The site on KdsC, the bacterial 3-deoxy-D-manno-octulosonate 8-phosphate phosphatase, mixes small greasy patches with charged and polar side chains. A binder must cover the former while compensating the latter for any water it displaces. Our candidate is a helical minibinder of 63 residues.

Target sequence: MFDLNPQLLSVVKQLKLLILDVDGVLTDGRLFFDDSGKEYKCFHARDGHGIKLLRQTGVEVAVISGRKSNSVTLRMQGLGVELVYQGHENKRAAFAEILQRLALRPEQVAYIGDDILDLPVMRQVGFAVAVQDANFVLKNHAHWQTQTPGGLGAVREVCDLIMQAQGSFDGVLQTYL

Starting binder: MRSPEEEYARAYEEVLAEYGDELDDEYVLSVTRSLLARYLIYMNEQGYPEEVEEAFEKYYFGR

Structure prediction before any mutation:
């Protein structure tokens, strides 16, 4: 249950897009390597379910990552997320491209981040969210901080918060009752 | 603590200085409102709910 005071509710009701960092947001930030140097990522299933539900309500989802990973590509394909921008150390530029493509303004966007590299986007969006275990500096630049750490359901928490604020959760729930 | 009007003006100047050369006025205003909303949420937490409500209507929604 989220504490949605009238001001926060007003901010979240107008959102049309949720942008996600990968490492430390969709994952817990740990890096897994094998002896050949292959890197693996561990995603939380509940985050995936939240993303699918949120997209059903008409709020789009995008990913911006400074790293390139085929596992991210495959994960997002399985979730129906087409807006995947990898290899973008300059997240501000990727953000601008997404806004132009979707004809959105920054105030219509939520962004979930975990570290300082997220600040150039978090400072612009209408709903900036820091995961529970984010770098402490992000607290001063976020509208909301999750109760759940990155990679452990933080993205699901935000998806649920948005659907609750927009009144769309009950409609999605009815399709399963 | 700055008033919502003072913070709106301060935030606008900050956004204009950083983005104004490259981006349109609607973008600058959108980012300004996002910064203002963060401040207003903070003000509400500090016990100023009436000022916050008025500021959201006047500066955020333009009413």
């Amino acid at each position: 249950m989220f504490d949605l005071n009238p001001q926060l509710l007003s901010v979240v009701k107008q959102l049309k897009l949720l942008i996600l960092d990968v490492d430390g947001v969709l994952t817990d930030g740990r890096l897994f390597f094998d002896d050949s140097g292959k890197e693996y990522k561990c995603f939380h299933a509940r985050d995936g379910h939240g993303i699918k539900l949120l997209r059903q309500t008409g709020v789009e989802v995008a990913v911006i990552s400074g790293r390139k990973s085929n596992s991210v590509t495959l994960r997002m394909q399985g979730l129906g997320v087409e807006l995947v921008y990898q290899g973008h150390e300059n997240k501000r530029a990727a953000f601008a491209e997404i806004l132009q493509r979707l004809a959105l303004r920054p105030e219509q966007v939520a962004y979930i981040g975990d570290d300082i590299l997220d600040l150039p986007v978090m400072r612009q969006v209408g709903f900036a969210v820091a995961v529970q275990d984010a770098n402490f500096v992000l607290k001063n630049h976020a509208h909301w901080q999750t109760q759940t750490p990155g990679g452990l359901g933080a993205v699901r928490e935000v998806c649920d918060l948005i659907m609750q604020a927009q009144g769309s959760f009950d409609g999605v729930l009815q399709t399963y009752l | 603590m700055r008033s919502p009007e003072e913070e709106y003006a301060r935030a606008y100047e900050e956004v204009l200085a950083e983005y104004g050369d490259e981006l349109d006025d609607e973008y600058v205003l959108s980012v300004t409102r996002s910064l203002l909303a963060r401040y207003l949420i903070y003000m509400n937490e500090q016990g100023y709910p009436e000022e916050v409500e008025e500021a959201f209507e006047k500066y955020y929604f333009g009413r």

None of these binders has been made or tested; all structures and binding effects are predictions.

## Step 1: Asn44Leu

Problem: What does Asn44Leu do in the binder's second helix?

Solution: Predicted affinity is about the same, so the start remains the running best. The model cannot place either version reliably, leaving no contacts to compare.

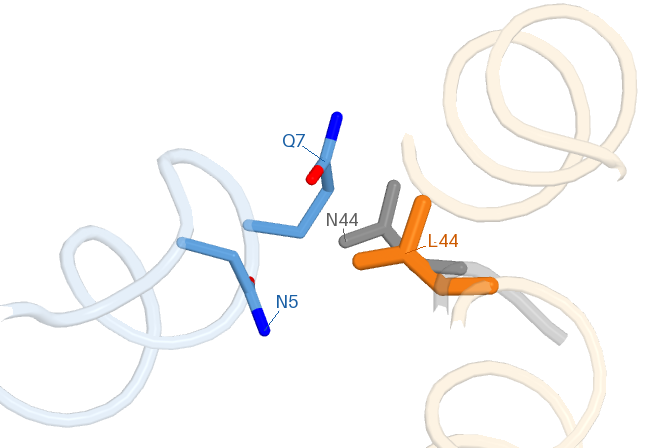
Asn44Leu, with the old side chain gray, the new orange, and target Asn5 and Gln7 blue. Dashes in these pictures mark polar contacts in a single prediction; the description keeps to bonds found in a majority of the models.

## Step 2: Tyr27Phe + Ala37Ser

Problem: Tyr27Phe + Ala37Ser removes one hydroxyl from helix 2 and adds another. What follows?

Solution: Binding is less likely, by the model, and both edits are dropped. Without a trustworthy pose, the cause is unclear.

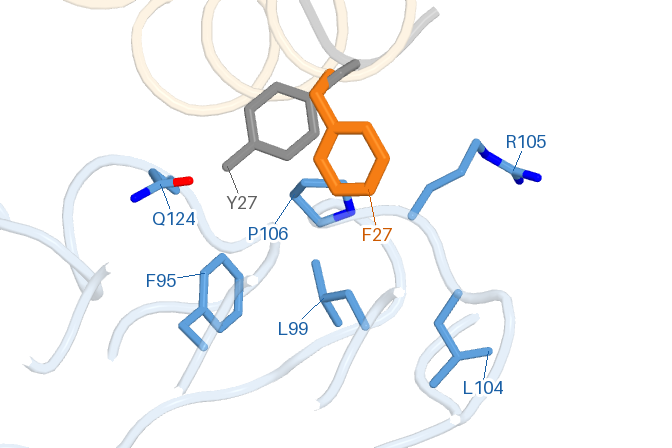
Tyr27Phe near target Leu99, Pro106 and Gln124.

## Step 3: Val31Leu

Problem: How does Val31Leu, a larger hydrophobic side chain on helix 2, fare?

Solution: Predicted affinity is lower, so valine stays. Neither version docks convincingly, and contacts cannot explain the difference.

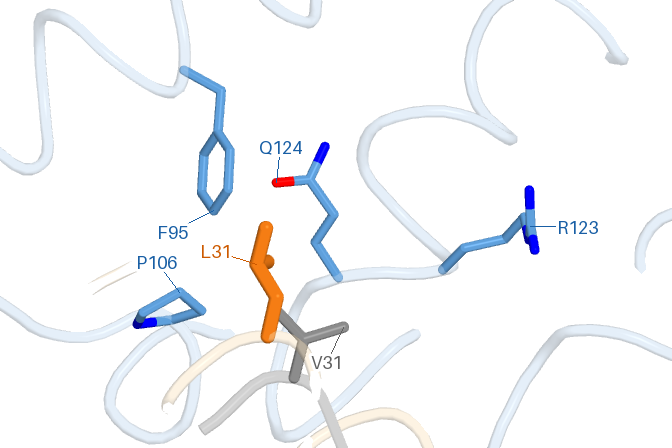
Val31Leu near target Pro106, Arg123 and Gln124.

## Step 4: Tyr19Phe

Problem: What happens when Tyr19Phe removes a hydroxyl from helix 1?

Solution: Predicted affinity is far higher, and this becomes the running best. The binder now has a well-defined pose, with Phe19 against target Arg92 and Gln124. A plain ring probably suits the carbon stretches of those side chains, where a hydroxyl could be costly to bury.

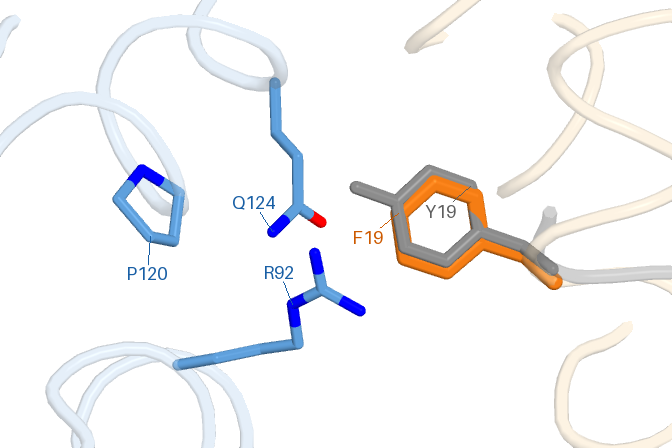
Tyr19Phe beside target Arg92, Pro120 and Gln124.

## Step 5: Ile41Asn

Problem: Ile41Asn puts a polar amide on helix 2. How does it compare?

Solution: The model finds binding less likely, so isoleucine stays. Ile41 rests against target His143, whereas asparagine hydrogen-bonds to target Asn5. That bond apparently fails to repay the lost packing.

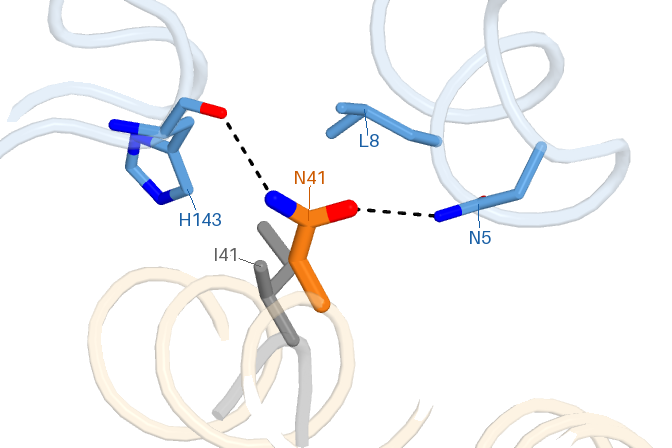
Ile41Asn with target Asn5, Leu8 and His143.

## Step 6: Val31Gln

Problem: What about Val31Gln, earlier in the same helix?

Solution: Predicted affinity falls sharply, and the edit is discarded. Val31 nestles against target Pro106 and Gln124; with glutamine, the binder has no reliable placement. A longer, polar side chain seems ill suited to this spot.

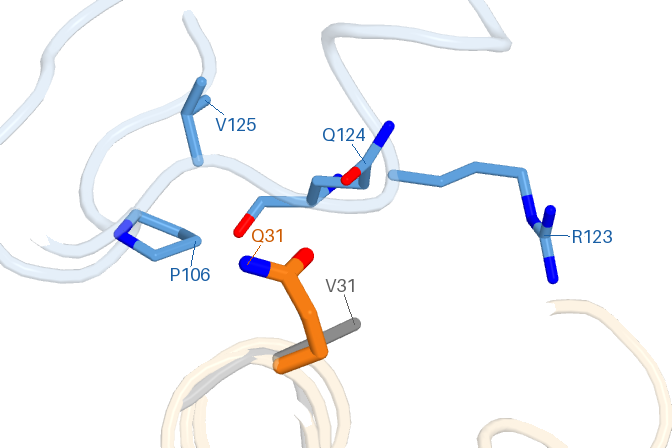
Val31Gln, overlaid on the earlier pose, near target Pro106 and Gln124.

## Step 7: Tyr27Ile

Problem: Tyr27Ile trades a ring on helix 2 for a branched side chain. What is the effect?

Solution: The variant is far less likely to bind, by the model, so tyrosine stays. Tyr27 covers target Leu99 and Pro106 and hydrogen-bonds to target Gln124. Isoleucine lacks both the reach and the hydroxyl, which may be why the pose becomes uncertain.

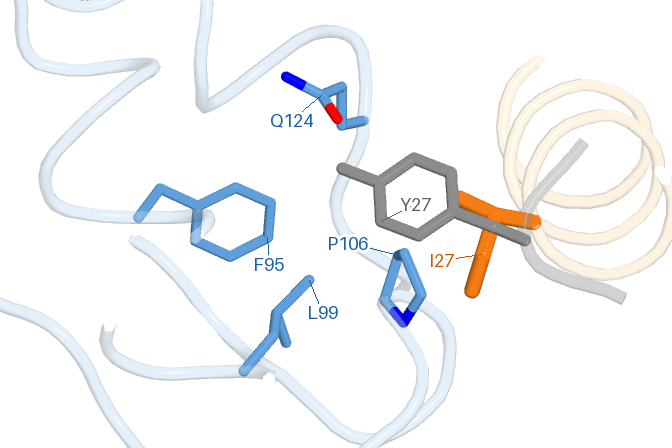
Tyr27Ile among target Leu99, Pro106 and Gln124.

## Step 8: Arg33Gln

Problem: What comes of removing a charge from helix 2 with Arg33Gln?

Solution: Predicted affinity is much lower, and arginine is retained. Arg33 forms a salt bridge with target Glu107. Shorter, neutral glutamine cannot, and the model loses its settled pose, suggesting that this pair helps position the binder.

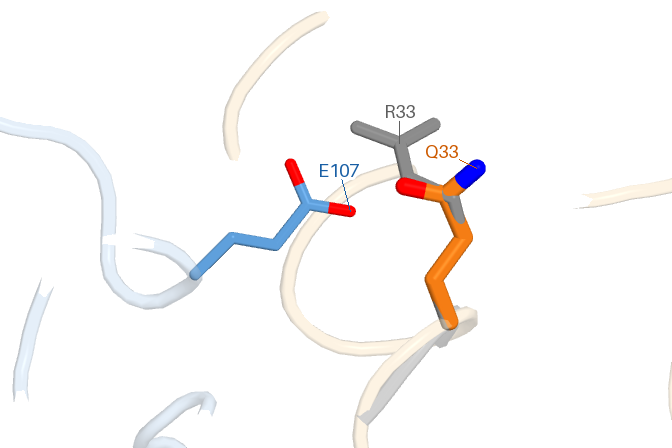
Arg33Gln, superimposed on the earlier pose, with target Glu107.

## Step 9: Tyr27Glu + Arg38Asn

Problem: How does helix 2 take Tyr27Glu + Arg38Asn?

Solution: By the model, binding is far less likely, and neither edit is kept. Besides giving up the Tyr27 ring, the binder loses Arg38, which hydrogen-bonds to the target's Asn140 backbone and lies along Asn140, His141 and Ala142. No dependable pose remains, and either edit could be responsible.

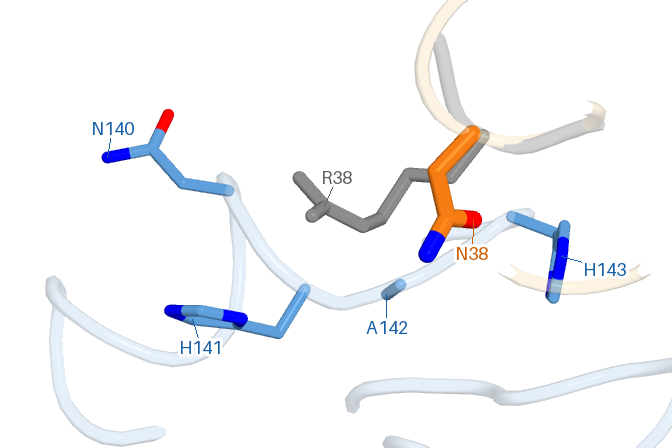
Arg38Asn, placed on the earlier pose, beside target Asn140 through His143.

## Step 10: Phe61Leu

Problem: Phe61Leu shrinks a hydrophobic side chain on helix 3. Which way does the prediction move?

Solution: Predicted affinity is higher, giving a new running best. Phe61 leans on target Ser10, while leucine has no consistent target contact. Elsewhere, binder Arg38 gains packing against target His143, and binder Val52 against target Gln7. Yet binder Ser34 and Tyr60 lose contacts, and binder Arg33 nears the like-charged target Arg105. The binder may settle differently, but these mixed changes do not clearly explain the gain.

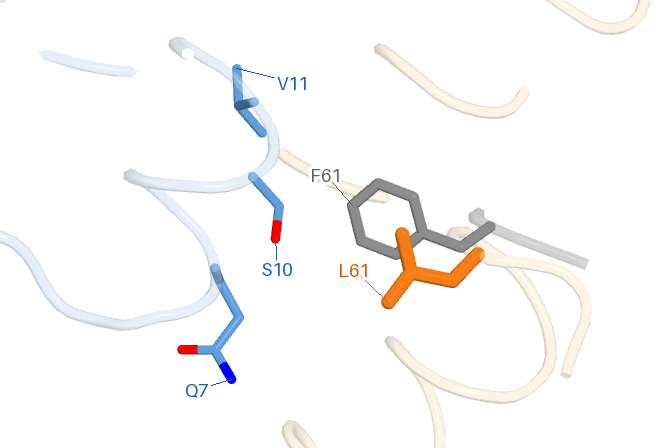
Phe61Leu near target Gln7, Ser10 and Val11.

## Step 11: Ala37Met + Arg38Tyr

Problem: What do the neighboring helix 2 edits Ala37Met + Arg38Tyr do?

Solution: They lower predicted affinity and are set aside. Ala37 only grazes target Val11 and His143, whereas methionine packs against target Gln7 and Leu8. Tyrosine still covers target His141 through His143, but trades arginine's hydrogen bond to the target backbone at Asn140 for bonds at Met122 and His141. Binder Ser30 also loses its hydrogen bond to target Glu107, as does binder Tyr60 to target Gln14. Those losses may outweigh the gains.

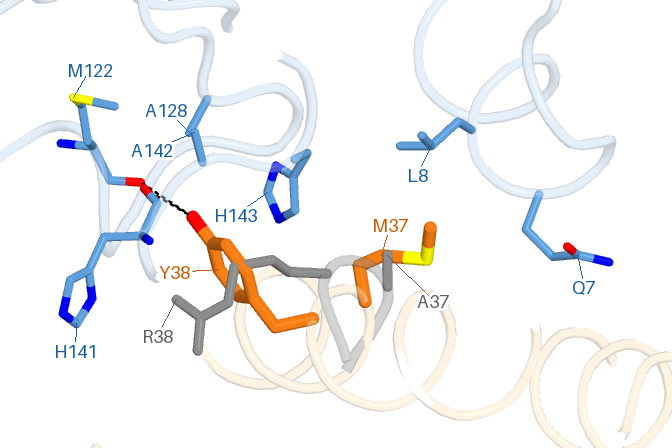
Ala37Met + Arg38Tyr with target Gln7, Leu8, Met122 and His141.

## Step 12: Asn44Leu

Problem: How does Asn44Leu behave in the current running best?

Solution: Predicted affinity is essentially unchanged, so asparagine stays. Asn44 brushes target Asn5, and leucine packs against it more fully, with no evident benefit.

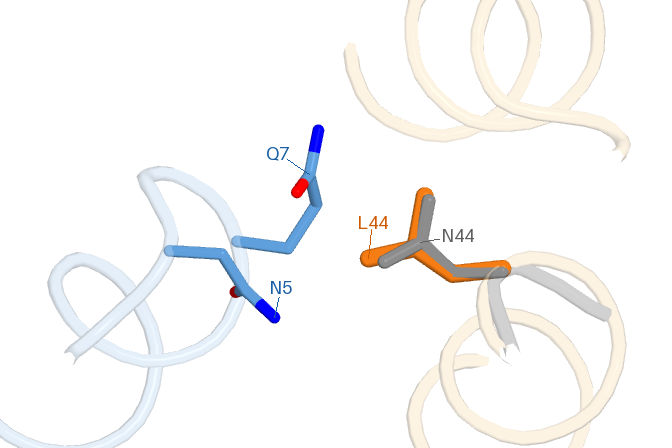
Asn44Leu beside target Asn5 and Gln7.

## Step 13: Ile41Leu + Tyr60Trp

Problem: Ile41Leu + Tyr60Trp alters helices 2 and 3 together. What results?

Solution: The model rates binding much less likely, and the pair is dropped. Ile41 contacts target Leu8 and His143, and Tyr60 hydrogen-bonds to target Gln14; the variant cannot be placed with confidence. Bulky tryptophan may fit poorly, though this step cannot separate the edits.

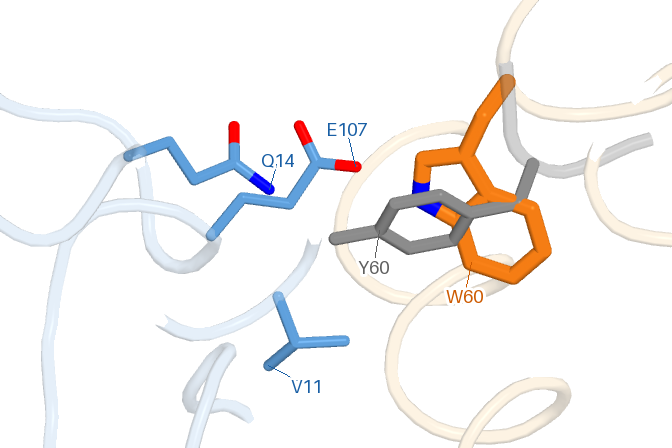
Tyr60Trp, overlaid on the earlier pose, near target Val11, Gln14 and Glu107.

## Step 14: Val31His + Ile41Tyr

Problem: What if Val31His + Ile41Tyr adds rings to helix 2?

Solution: Predicted affinity drops steeply, leaving the running best as it is. Val31 fits against target Pro106 and Gln124, and Ile41 against target Leu8 and His143. With larger, more polar rings, no clear pose emerges, perhaps because one or both spots become crowded.

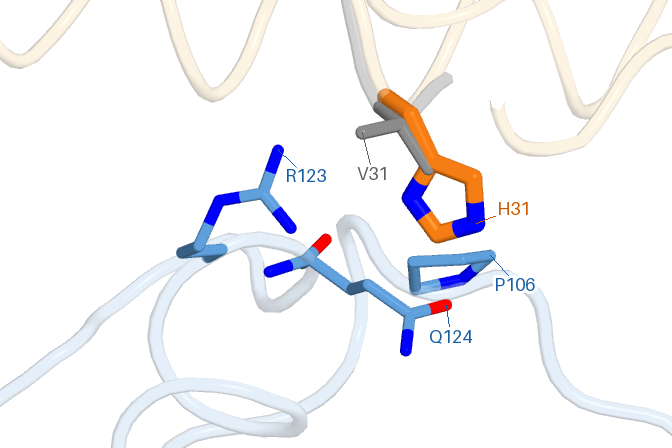
Val31His, set on the earlier pose, near target Pro106, Arg123 and Gln124.

## Step 15: Leu23Phe

Problem: How does Leu23Phe fare in the loop between the binder's first two helices?

Solution: Binding is more likely, by the model, and the edit is carried forward. Leu23 makes no lasting target contact, and phenylalanine just reaches target Ala96. Meanwhile, binder Glu14 loses its salt bridge to target Arg123. The contacts do not account for the improvement; the ring might steady the loop.

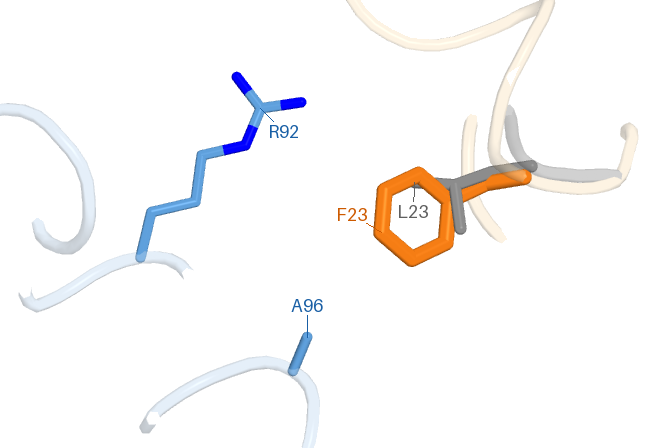
Leu23Phe near target Arg92 and Ala96.

## Step 16: Tyr60Asn

Problem: Tyr60Asn puts a smaller polar residue on helix 3. What happens?

Solution: Predicted affinity is lower, so tyrosine stays. Asparagine seems too short to replace its hydrogen bond to target Gln14, and finds no stable partner on the target. The salt bridge from binder Glu14 to target Arg123 returns, apparently without compensating.

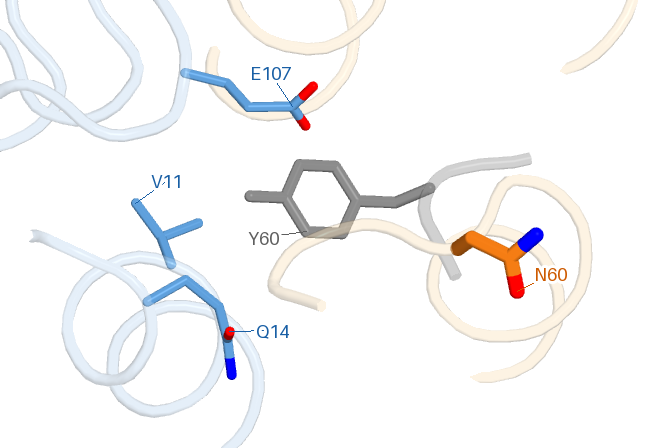
Tyr60Asn with target Val11, Gln14 and Glu107.

## Step 17: Ile41Leu + Asn44Leu

Problem: What does Ile41Leu + Asn44Leu do, placing leucines a turn apart on helix 2?

Solution: Predicted affinity rises, and the pair joins the running best. Ile41 now packs only against target His143, while Leu41 also reaches target Leu8. Leu44 turns a light touch on target Asn5 into packing. Together they may cover this patch better, although Asn44Leu alone is neutral in earlier backgrounds and Ile41Leu is never tried alone. The result also points to tryptophan as the likelier trouble in step 13.

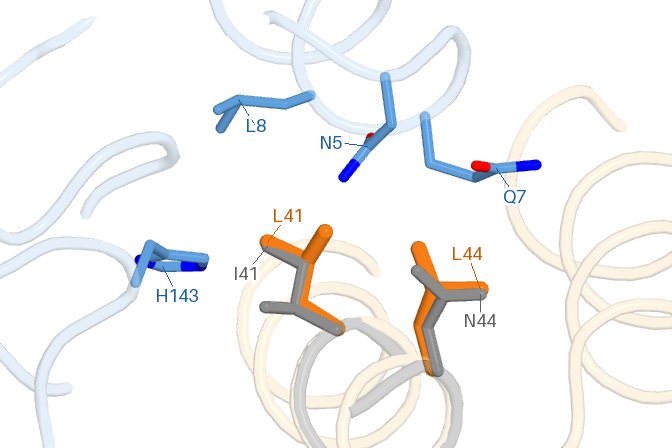
Ile41Leu + Asn44Leu with target Asn5, Leu8 and His143.

## What this target wants

The overall best carries Tyr19Phe + Leu23Phe + Ile41Leu + Asn44Leu + Phe61Leu, with a confidently modelled interface and far higher predicted affinity than the start.

Final binder: MRSPEEEYARAYEEVLAEFGDEFDDEYVLSVTRSLLARYLLYMLEQGYPEEVEEAFEKYYLGR

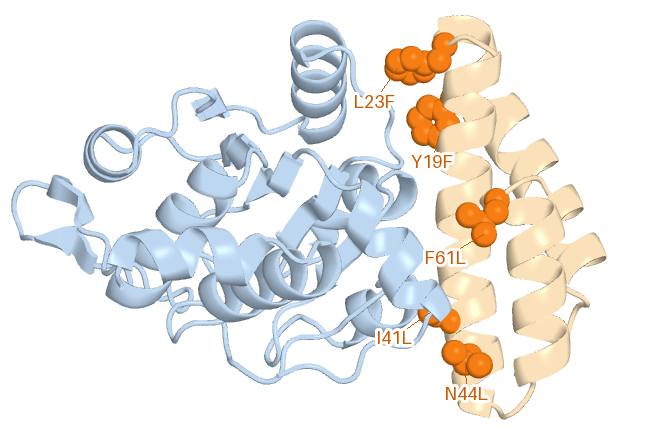
The final complex, with the target pale blue, the binder pale orange, and side chains that differ from the start as orange spheres.

The predictions favor a hydrophobic cluster around target Pro106 and Gln124. On the binder, that means a plain aromatic ring at 19, a tyrosine at 27 that both packs and hydrogen-bonds, and a compact valine at 31. They also favor leucine at 41, paired with Leu44, against target Leu8, His143 and Asn5. Binder Phe23 and Leu61 raise predicted affinity despite little direct contact.

Among polar contacts, the model prefers binder Arg33 opposite target Glu107, and binder Tyr60 reaching target Gln14. Binder Arg38 at the target's Asn140 backbone looks worth keeping, though it is only edited alongside other positions. Binder glutamates 14, 18, 22 and 26 form salt bridges with the target's Arg92, Arg105 and Arg123, but no edit tests them.

The predictions argue against a hydroxyl on the ring at 19, replacing tyrosine at 27 or 60, larger or polar residues at 31, losing the charge at 33, and a small polar side chain at 41.